The target was a TonB C-terminal domain-containing protein from Alistipes: MKEDLPFVSAETLPRFQGQDLNGFRKWVQERIAPSKIVPGSGIPGRVVVSFVIDTTGRLTQIRILQSPDRSLSDEVVRVLKQSPRWEPGRQFDRKVPVKFCIPVDFRQRQQPTKQDRNRD

The starting binder was a 116-residue nanobody: EVQLVESGGGQVETGGSLRLSCQASGSTSSIFFMAWFRQRPGKEREFVATIRISTGSTTYGSSVKGRFTISRDNAKSTVYLQMNSLKPEDTAVYYCYAYAEDYFSWGQGTQVTVSS

Predicted complex (target, then binder):
Amino acid sequence: MKEDLPFVSAETLPRFQGQDLNGFRKWVQERIAPSKIVPGSGIPGRVVVSFVIDTTGRLTQIRILQSPDRSLSDEVVRVLKQSPRWEPGRQFDRKVPVKFCIPVDFRQRQQPTKQDRNRD
Amino acid sequence: EVQLVESGGGQVETGGSLRLSCQASGSTSSIFFMAWFRQRPGKEREFVATIRISTGSTTYGSSVKGRFTISRDNAKSTVYLQMNSLKPEDTAVYYCYAYAEDYFSWGQGTQVTVSS
Repeated sequence: MKEDLPFVSAETLPRFQGQDLNGFRKWVQERIAPSKIVPGSGIPGRVVVSFVIDTTGRLTQIRILQSPDRSLSDEVVRVLKQSPRWEPGRQFDRKVPVKFCIPVDFRQRQQPTKQDRNRD
Repeated sequence: EVQLVESGGGQVETGGSLRLSCQASGSTSSIFFMAWFRQRPGKEREFVATIRISTGSTTYGSSVKGRFTISRDNAKSTVYLQMNSLKPEDTAVYYCYAYAEDYFSWGQGTQVTVSS
């Protein structure tokens, strides 16, 4: 059977350029190309994507779990495919594949409410 | 959050120039890129130009490359669109766009009209 199932947690998690998963999420957001986004369908929302960091540090097995719009999720996939190698995860000093799930948000700007502005 | 205020639209003859401005305010340190889009009459909104705040790197739509220039001030809170050699087909509402951590913002748009 399959013995390449990734860990969902590990003693030492993969690290992205010395950073944790939130650092990688920001690296992804910084690289979103506006030219690939369809502005007329700029539906606010969240792309949820999973991927595996394998034992060699490659980002693999990209899957879109949730998307408000295909143009957004296609762009997220494009950016993920540009990931440099990570430091792989470890369990008992063995390199193990680790699965991550991250959100990449495209929320529309919110206006402050009168209550927010007047609260002391 | 980020608020965007556009200015500089107006009417100009073919071959003329205009400079659009977009001032960002609020949580501007979290902005990853700012961009200009436009909506021509009867068309969907389309990409015009973008600038990445961290690097200053720019990208342009094919219909405006060589004629339009996006730039920013030193504080990275205002971006400009210098539009040269304007054509009637550049007539559109131009929108400023910002993508920051976790959200995006649109400006209200500014009309550019290029007469023949």

The site on the target included helical residues (K26, Q29, E30, P34, S35 and I37), nearby loop residues such as I32, V38 and P39, and a strand from V104 to R107 leading into another loop. The nanobody met it with all three CDRs and part of its framework. Numbering is sequential along each chain, with no antibody scheme, and every mutation belongs to the binder. All structures and binding outcomes here were computed, not measured.

Round 1 combined F32M, F33S and R52L, and was predicted to leave a far poorer binder. In CDR1, F32 had rested on target Q29 and E30, and F33 on target I32 and P34. In CDR2, R52 had hydrogen-bonded to the backbone of target E30. Two rings and a hydrogen-bond donor vanished together and no reliable pose emerged, so the blame could not be divided.

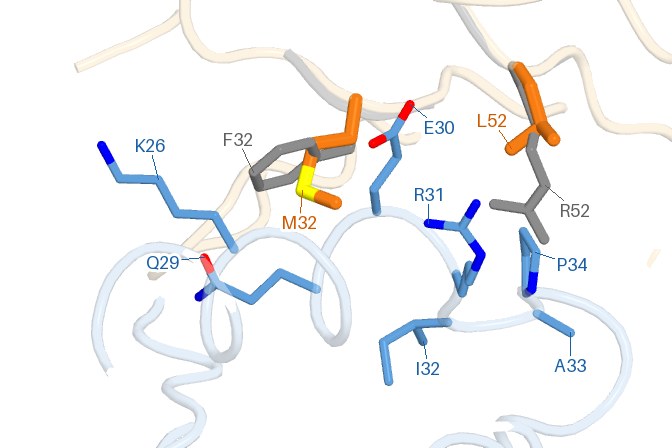
R52L and F32M laid onto the earlier pose near target Q29, E30 and I32, with old side chains gray, new ones orange and target residues blue. In every panel, a dashed line is a polar contact in that particular model; the text counts only contacts that most of the models share.

Round 2 tried F32Y, F33W and Y99W, a probable impairment to binding. Y99, in CDR3, had packed against target Q29, I32 and F106 and hydrogen-bonded to the backbone of D105. All three positions stayed aromatic but grew, and the pose became uncertain. Crowding is one possible reason.

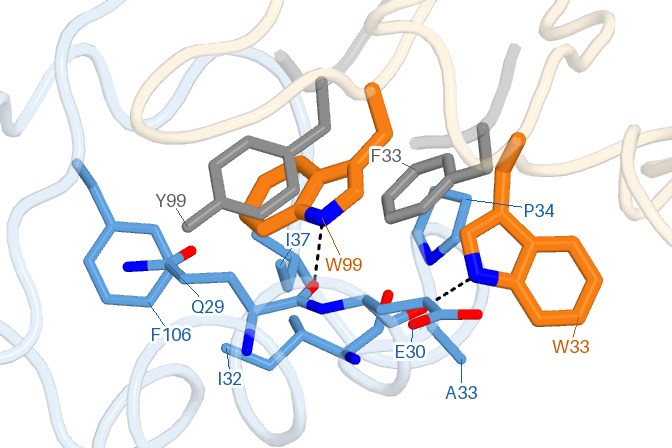
Y99W and F33W among target Q29, I32, P34 and F106.

In round 3, Y103L reduced predicted engagement with the target. The CDR3 tyrosine had lain against target R107, and a flat ring can support an arginine in a way leucine cannot. That may explain the loss, though the variant's placement was too uncertain to check.

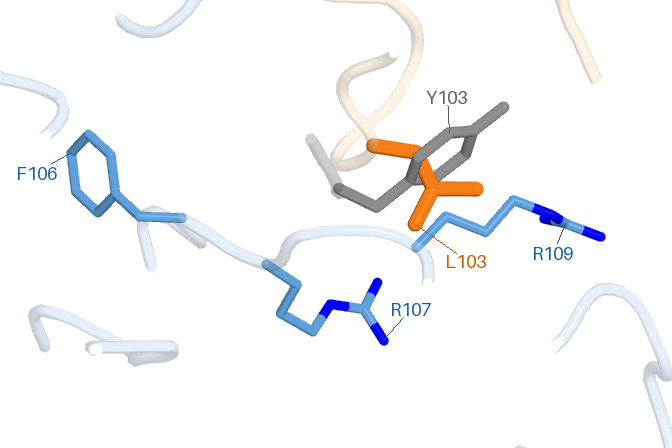
Y103L beside target F106, R107 and R109.

Round 4's F32R ranked below the running best for predicted binding. An arginine near target E30 might offer a salt bridge, but no dependable pose appeared. The ring's broad contact with target Q29 and E30 was apparently worth more than a complementary charge.

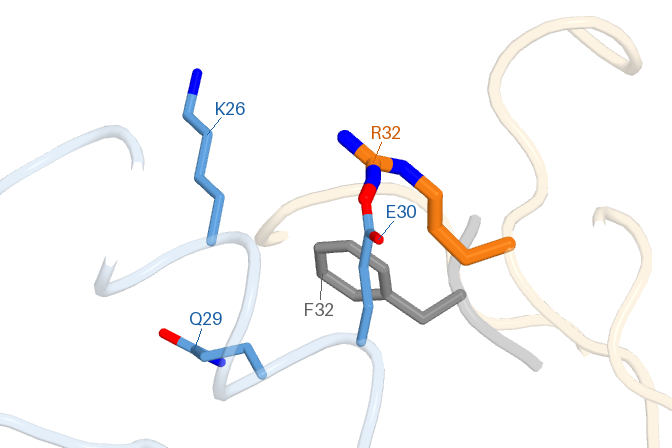
F32R near target K26, Q29 and E30.

Round 5 made F33N, which was expected to give a weaker binder. Target I32 and P34 present a nonpolar patch, and a small polar amide probably covers it poorly compared with phenylalanine. The model could not settle on a complex.

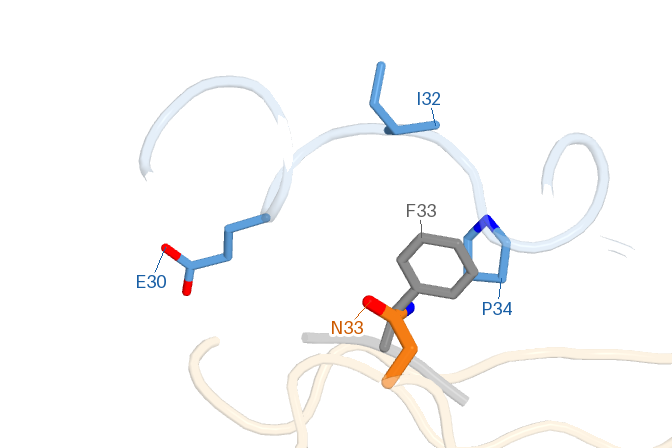
F33N next to target I32 and P34.

Round 6, E101L, was a likely setback for binding. This CDR3 glutamate had formed salt bridges with target R25 and K26. Leucine cannot pair with either charge, a plausible reason why the pose was no longer well defined.

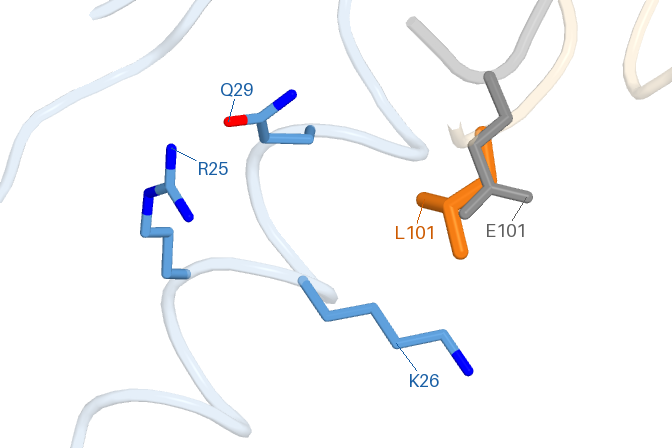
E101L near target R25, K26 and Q29.

With F33I in round 7, modeled engagement fell. Isoleucine kept the side chain nonpolar opposite target I32 and P34, yet gave no trustworthy pose. Hydrophobicity alone seemed insufficient, which suggests that the ring's shape or reach mattered.

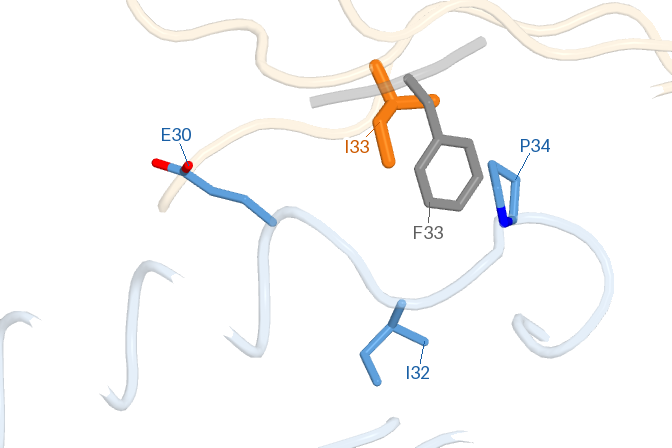
F33I facing target E30, I32 and P34.

Measured against the running best in round 8, Y99A ranked lower for predicted binding. Alanine removed both the ring that reached target Q29, I32 and F106 and the hydrogen bond to the D105 backbone. The pose was left in doubt, as might be expected after losing a residue that spanned helix and strand.

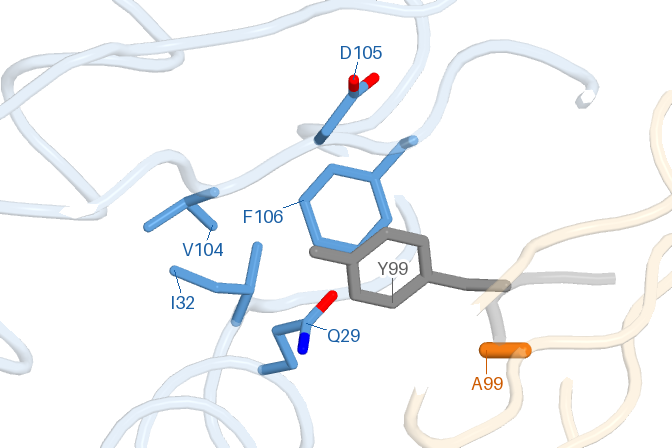
Y99A among target Q29, I32, D105 and F106.

Round 9's F32S was predicted to bind less well. Serine is polar like target Q29 and E30, but probably too short to cover them as the ring had. There was no convincing pose, and the starting design remained the running best.

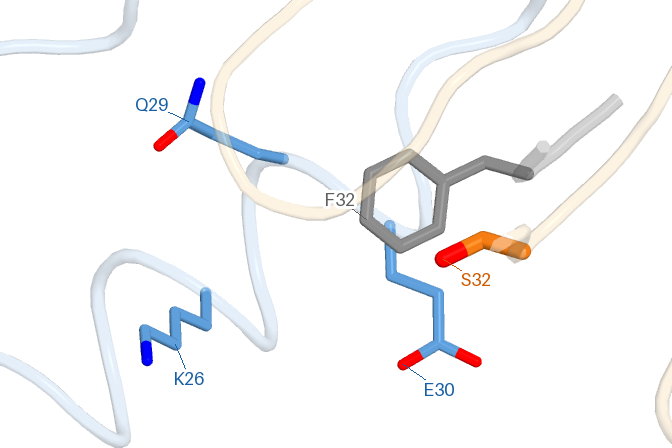
F32S near target K26, Q29 and E30.

Round 10 brought D102R, a large probable improvement in binding and the new running best. The CDR3 aspartate had made a salt bridge with target R25, a hydrogen bond to Q29 and a backbone pairing with R107, but sat close to the like-charged D105. Arginine gave up those contacts and itself sat near a like charge, target R107. Elsewhere, binder E1 gained a salt bridge with target R109, and the backbone of binder E101 bonded to target Q29. Relief of the repulsion with D105 may have helped, but the contacts do not explain so large a gain.

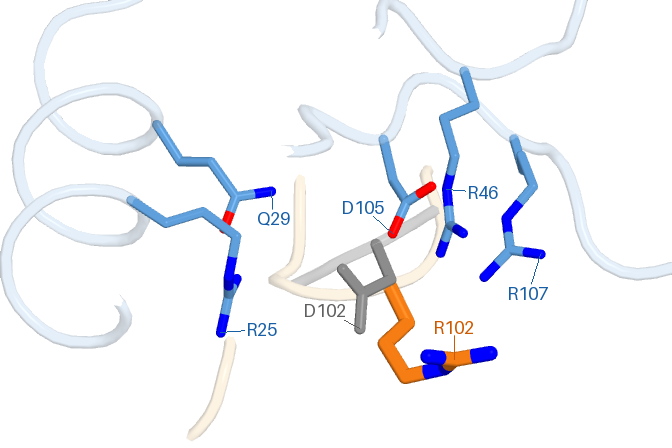
D102R among target R25, Q29, D105 and R107.

In round 11, R52Y improved predicted engagement and was carried forward alongside R102. Binder R52 had by then been hydrogen-bonding to the backbones of target E30 and I32. Tyrosine kept only the I32 bond, and binder S54 lost its bond to target E30. A stiffer side chain may hold one bond at less cost in flexibility, though the contacts alone do not account for the gain.

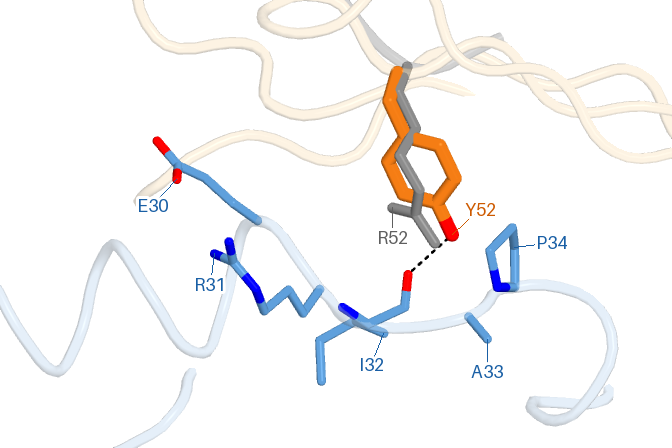
R52Y beside target E30, I32 and P34.

Round 12 combined F33M, A100N and Y103I, and ranked far below the running best for computed binding. The nanobody adopted a different pose, with M33 on target V38 instead of I32 and P34. In CDR3, A100 had only grazed target Q29, while Y103 had lain along target R107 to R109 and hydrogen-bonded to R109. Neither replacement kept a steady contact. Losing two rings is a plausible cause, but the effects could not be separated.

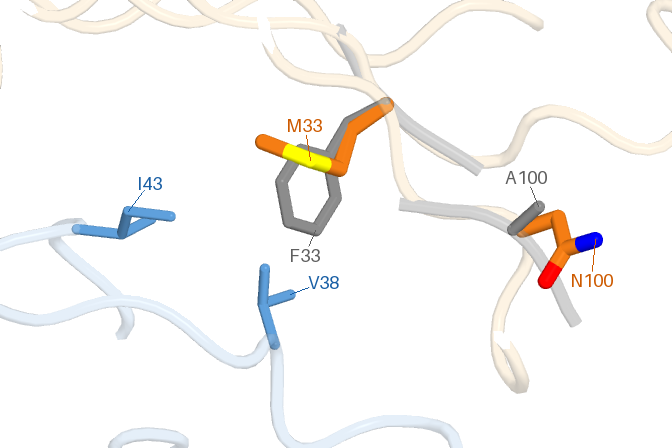
F33M and A100N near target V38 and I43, with the old binder laid onto the new pose.

Round 13's F104L was expected to make a poorer binder. The CDR3 phenylalanine had packed on target P44, F106, R107 and Q108. Leucine touched P39 instead, keeping the backbone pairing with R107 and adding one with R109. Binder V2 and W106 gained backbone bonds to target Q111, but W106 left target P39 and binder Y103 left target Q108. In this setting, extra hydrogen bonds apparently did not repay the lost packing.

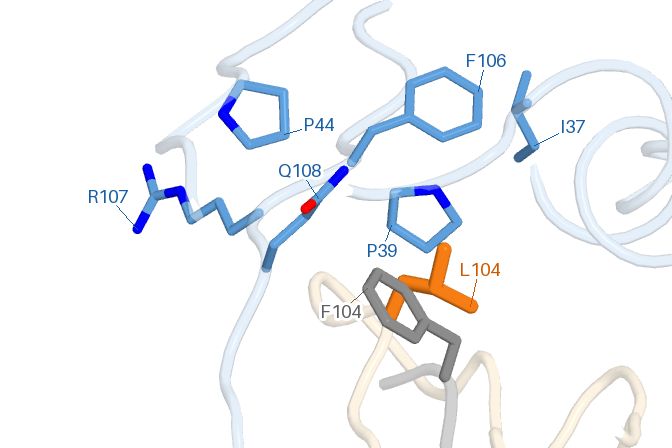
F104L among target P39, P44, F106 and R107.

Round 14, F33V, probably impaired binding severely. Valine is short and branches close to the backbone, so it likely could not cover target I32 and P34 as the ring did. No credible pose was found.

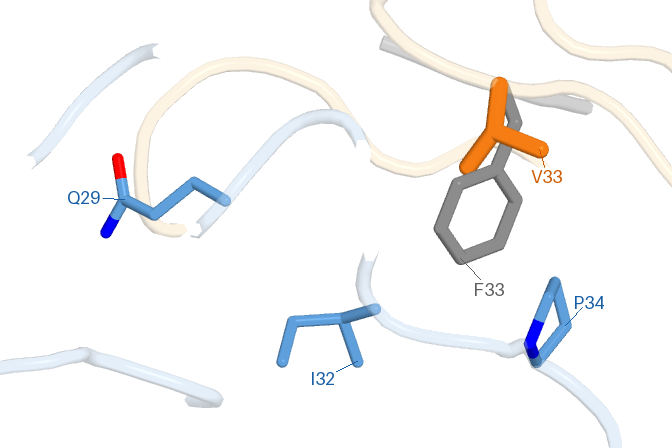
F33V near target Q29, I32 and P34.

Round 15 revisited F33I, now alongside Y52 and R102, and predicted engagement dropped sharply. The contact with target I32 and P34 again gave way to an unresolved pose. The gains elsewhere had evidently not made the ring dispensable.

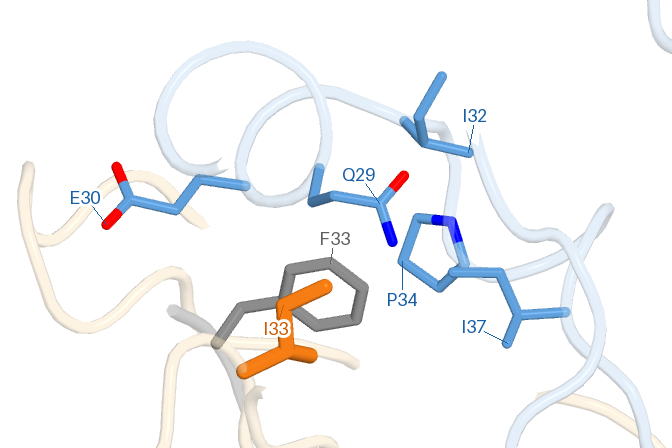
F33I near target Q29, I32, P34 and I37.

Round 16 joined Y97F, R102N and F104L in CDR3, ranked higher for predicted binding, and became the running best. The pose shifted. Y97 had made no steady contact, whereas F97, without the hydroxyl, packed on the nonpolar target residues P34 and V38. Binder F37 and W106 also reached V38. Neutral N102 escaped the like charge of target R107, paired with its backbone, hydrogen-bonded to Q29 and rested on D105. L104 now lay against target I37 and F106 and kept its backbone pairing with R107.

These gains came at the cost of binder F47's contact with target P34 and binder E101's salt bridge with target R25. No single mutation can take the credit. Since F104L had fared worse alone, it either suited the shifted pose or was carried by the other two.

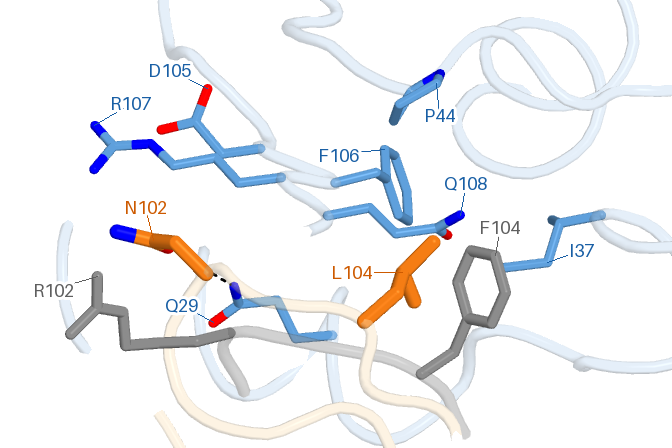
F104L and R102N among target Q29, I37, D105, F106 and R107.

Round 17 made the reversion Y52R, predicted to leave a far weaker binder, and it was not kept. Tyrosine had been packing on target E30 while bonding to the I32 backbone, but arginine only brushed target E30 and R31. The pose shifted. Binder F33, R45 and F47 picked up contacts, while binder F37 left target P34 and V38 and the E1 salt bridge with target R109 broke. Together with round 11, this suggests that tyrosine helped seat the nanobody.

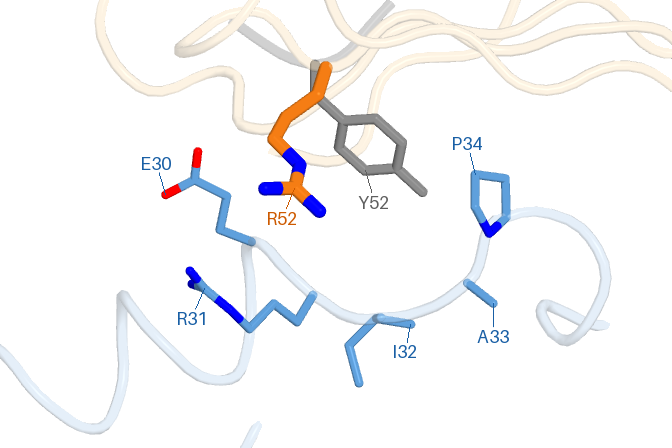
Y52R beside target E30, R31 and I32.

The overall best came from round 16 and differed from the start by R52Y, Y97F, D102N and F104L. Its modeled interface was confident, and its predicted binding was far better than the starting design's.

Its sequence was: EVQLVESGGGQVETGGSLRLSCQASGSTSSIFFMAWFRQRPGKEREFVATIYISTGSTTYGSSVKGRFTISRDNAKSTVYLQMNSLKPEDTAVYYCFAYAENYLSWGQGTQVTVSS

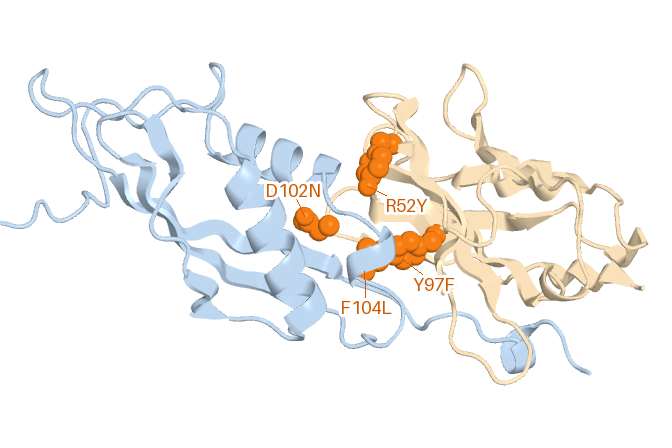
The whole final complex, with the target pale blue, the binder pale orange and side chains that differ from the start as orange spheres.

For this target, the predictions favor an interface built on aromatic side chains. Binder F32 covers target K26, Q29 and E30, F33 covers I32 and P34, and Y99 links the helix to the strand. Y103 lies on target R107, and Y52 offers both a ring to target E30 and a hydrogen bond to the I32 backbone. They also favor nonpolar residues around target P34, I37 and V38, supplied by binder F37, F97 and L104, although the last two were only beneficial as part of a combination. Along the strand, the preferred design pairs the backbones of binder 102 and 104 with target R107, with a neutral amide at 102 and glutamate retained at 101.

The predictions argue against giving up the rings at binder 32, 33, 99 or 103, or enlarging the first three together. They also disfavor arginine at 52, leucine at 101, aspartate at 102 beside target D105, and leucine at 104 without its accompanying mutations.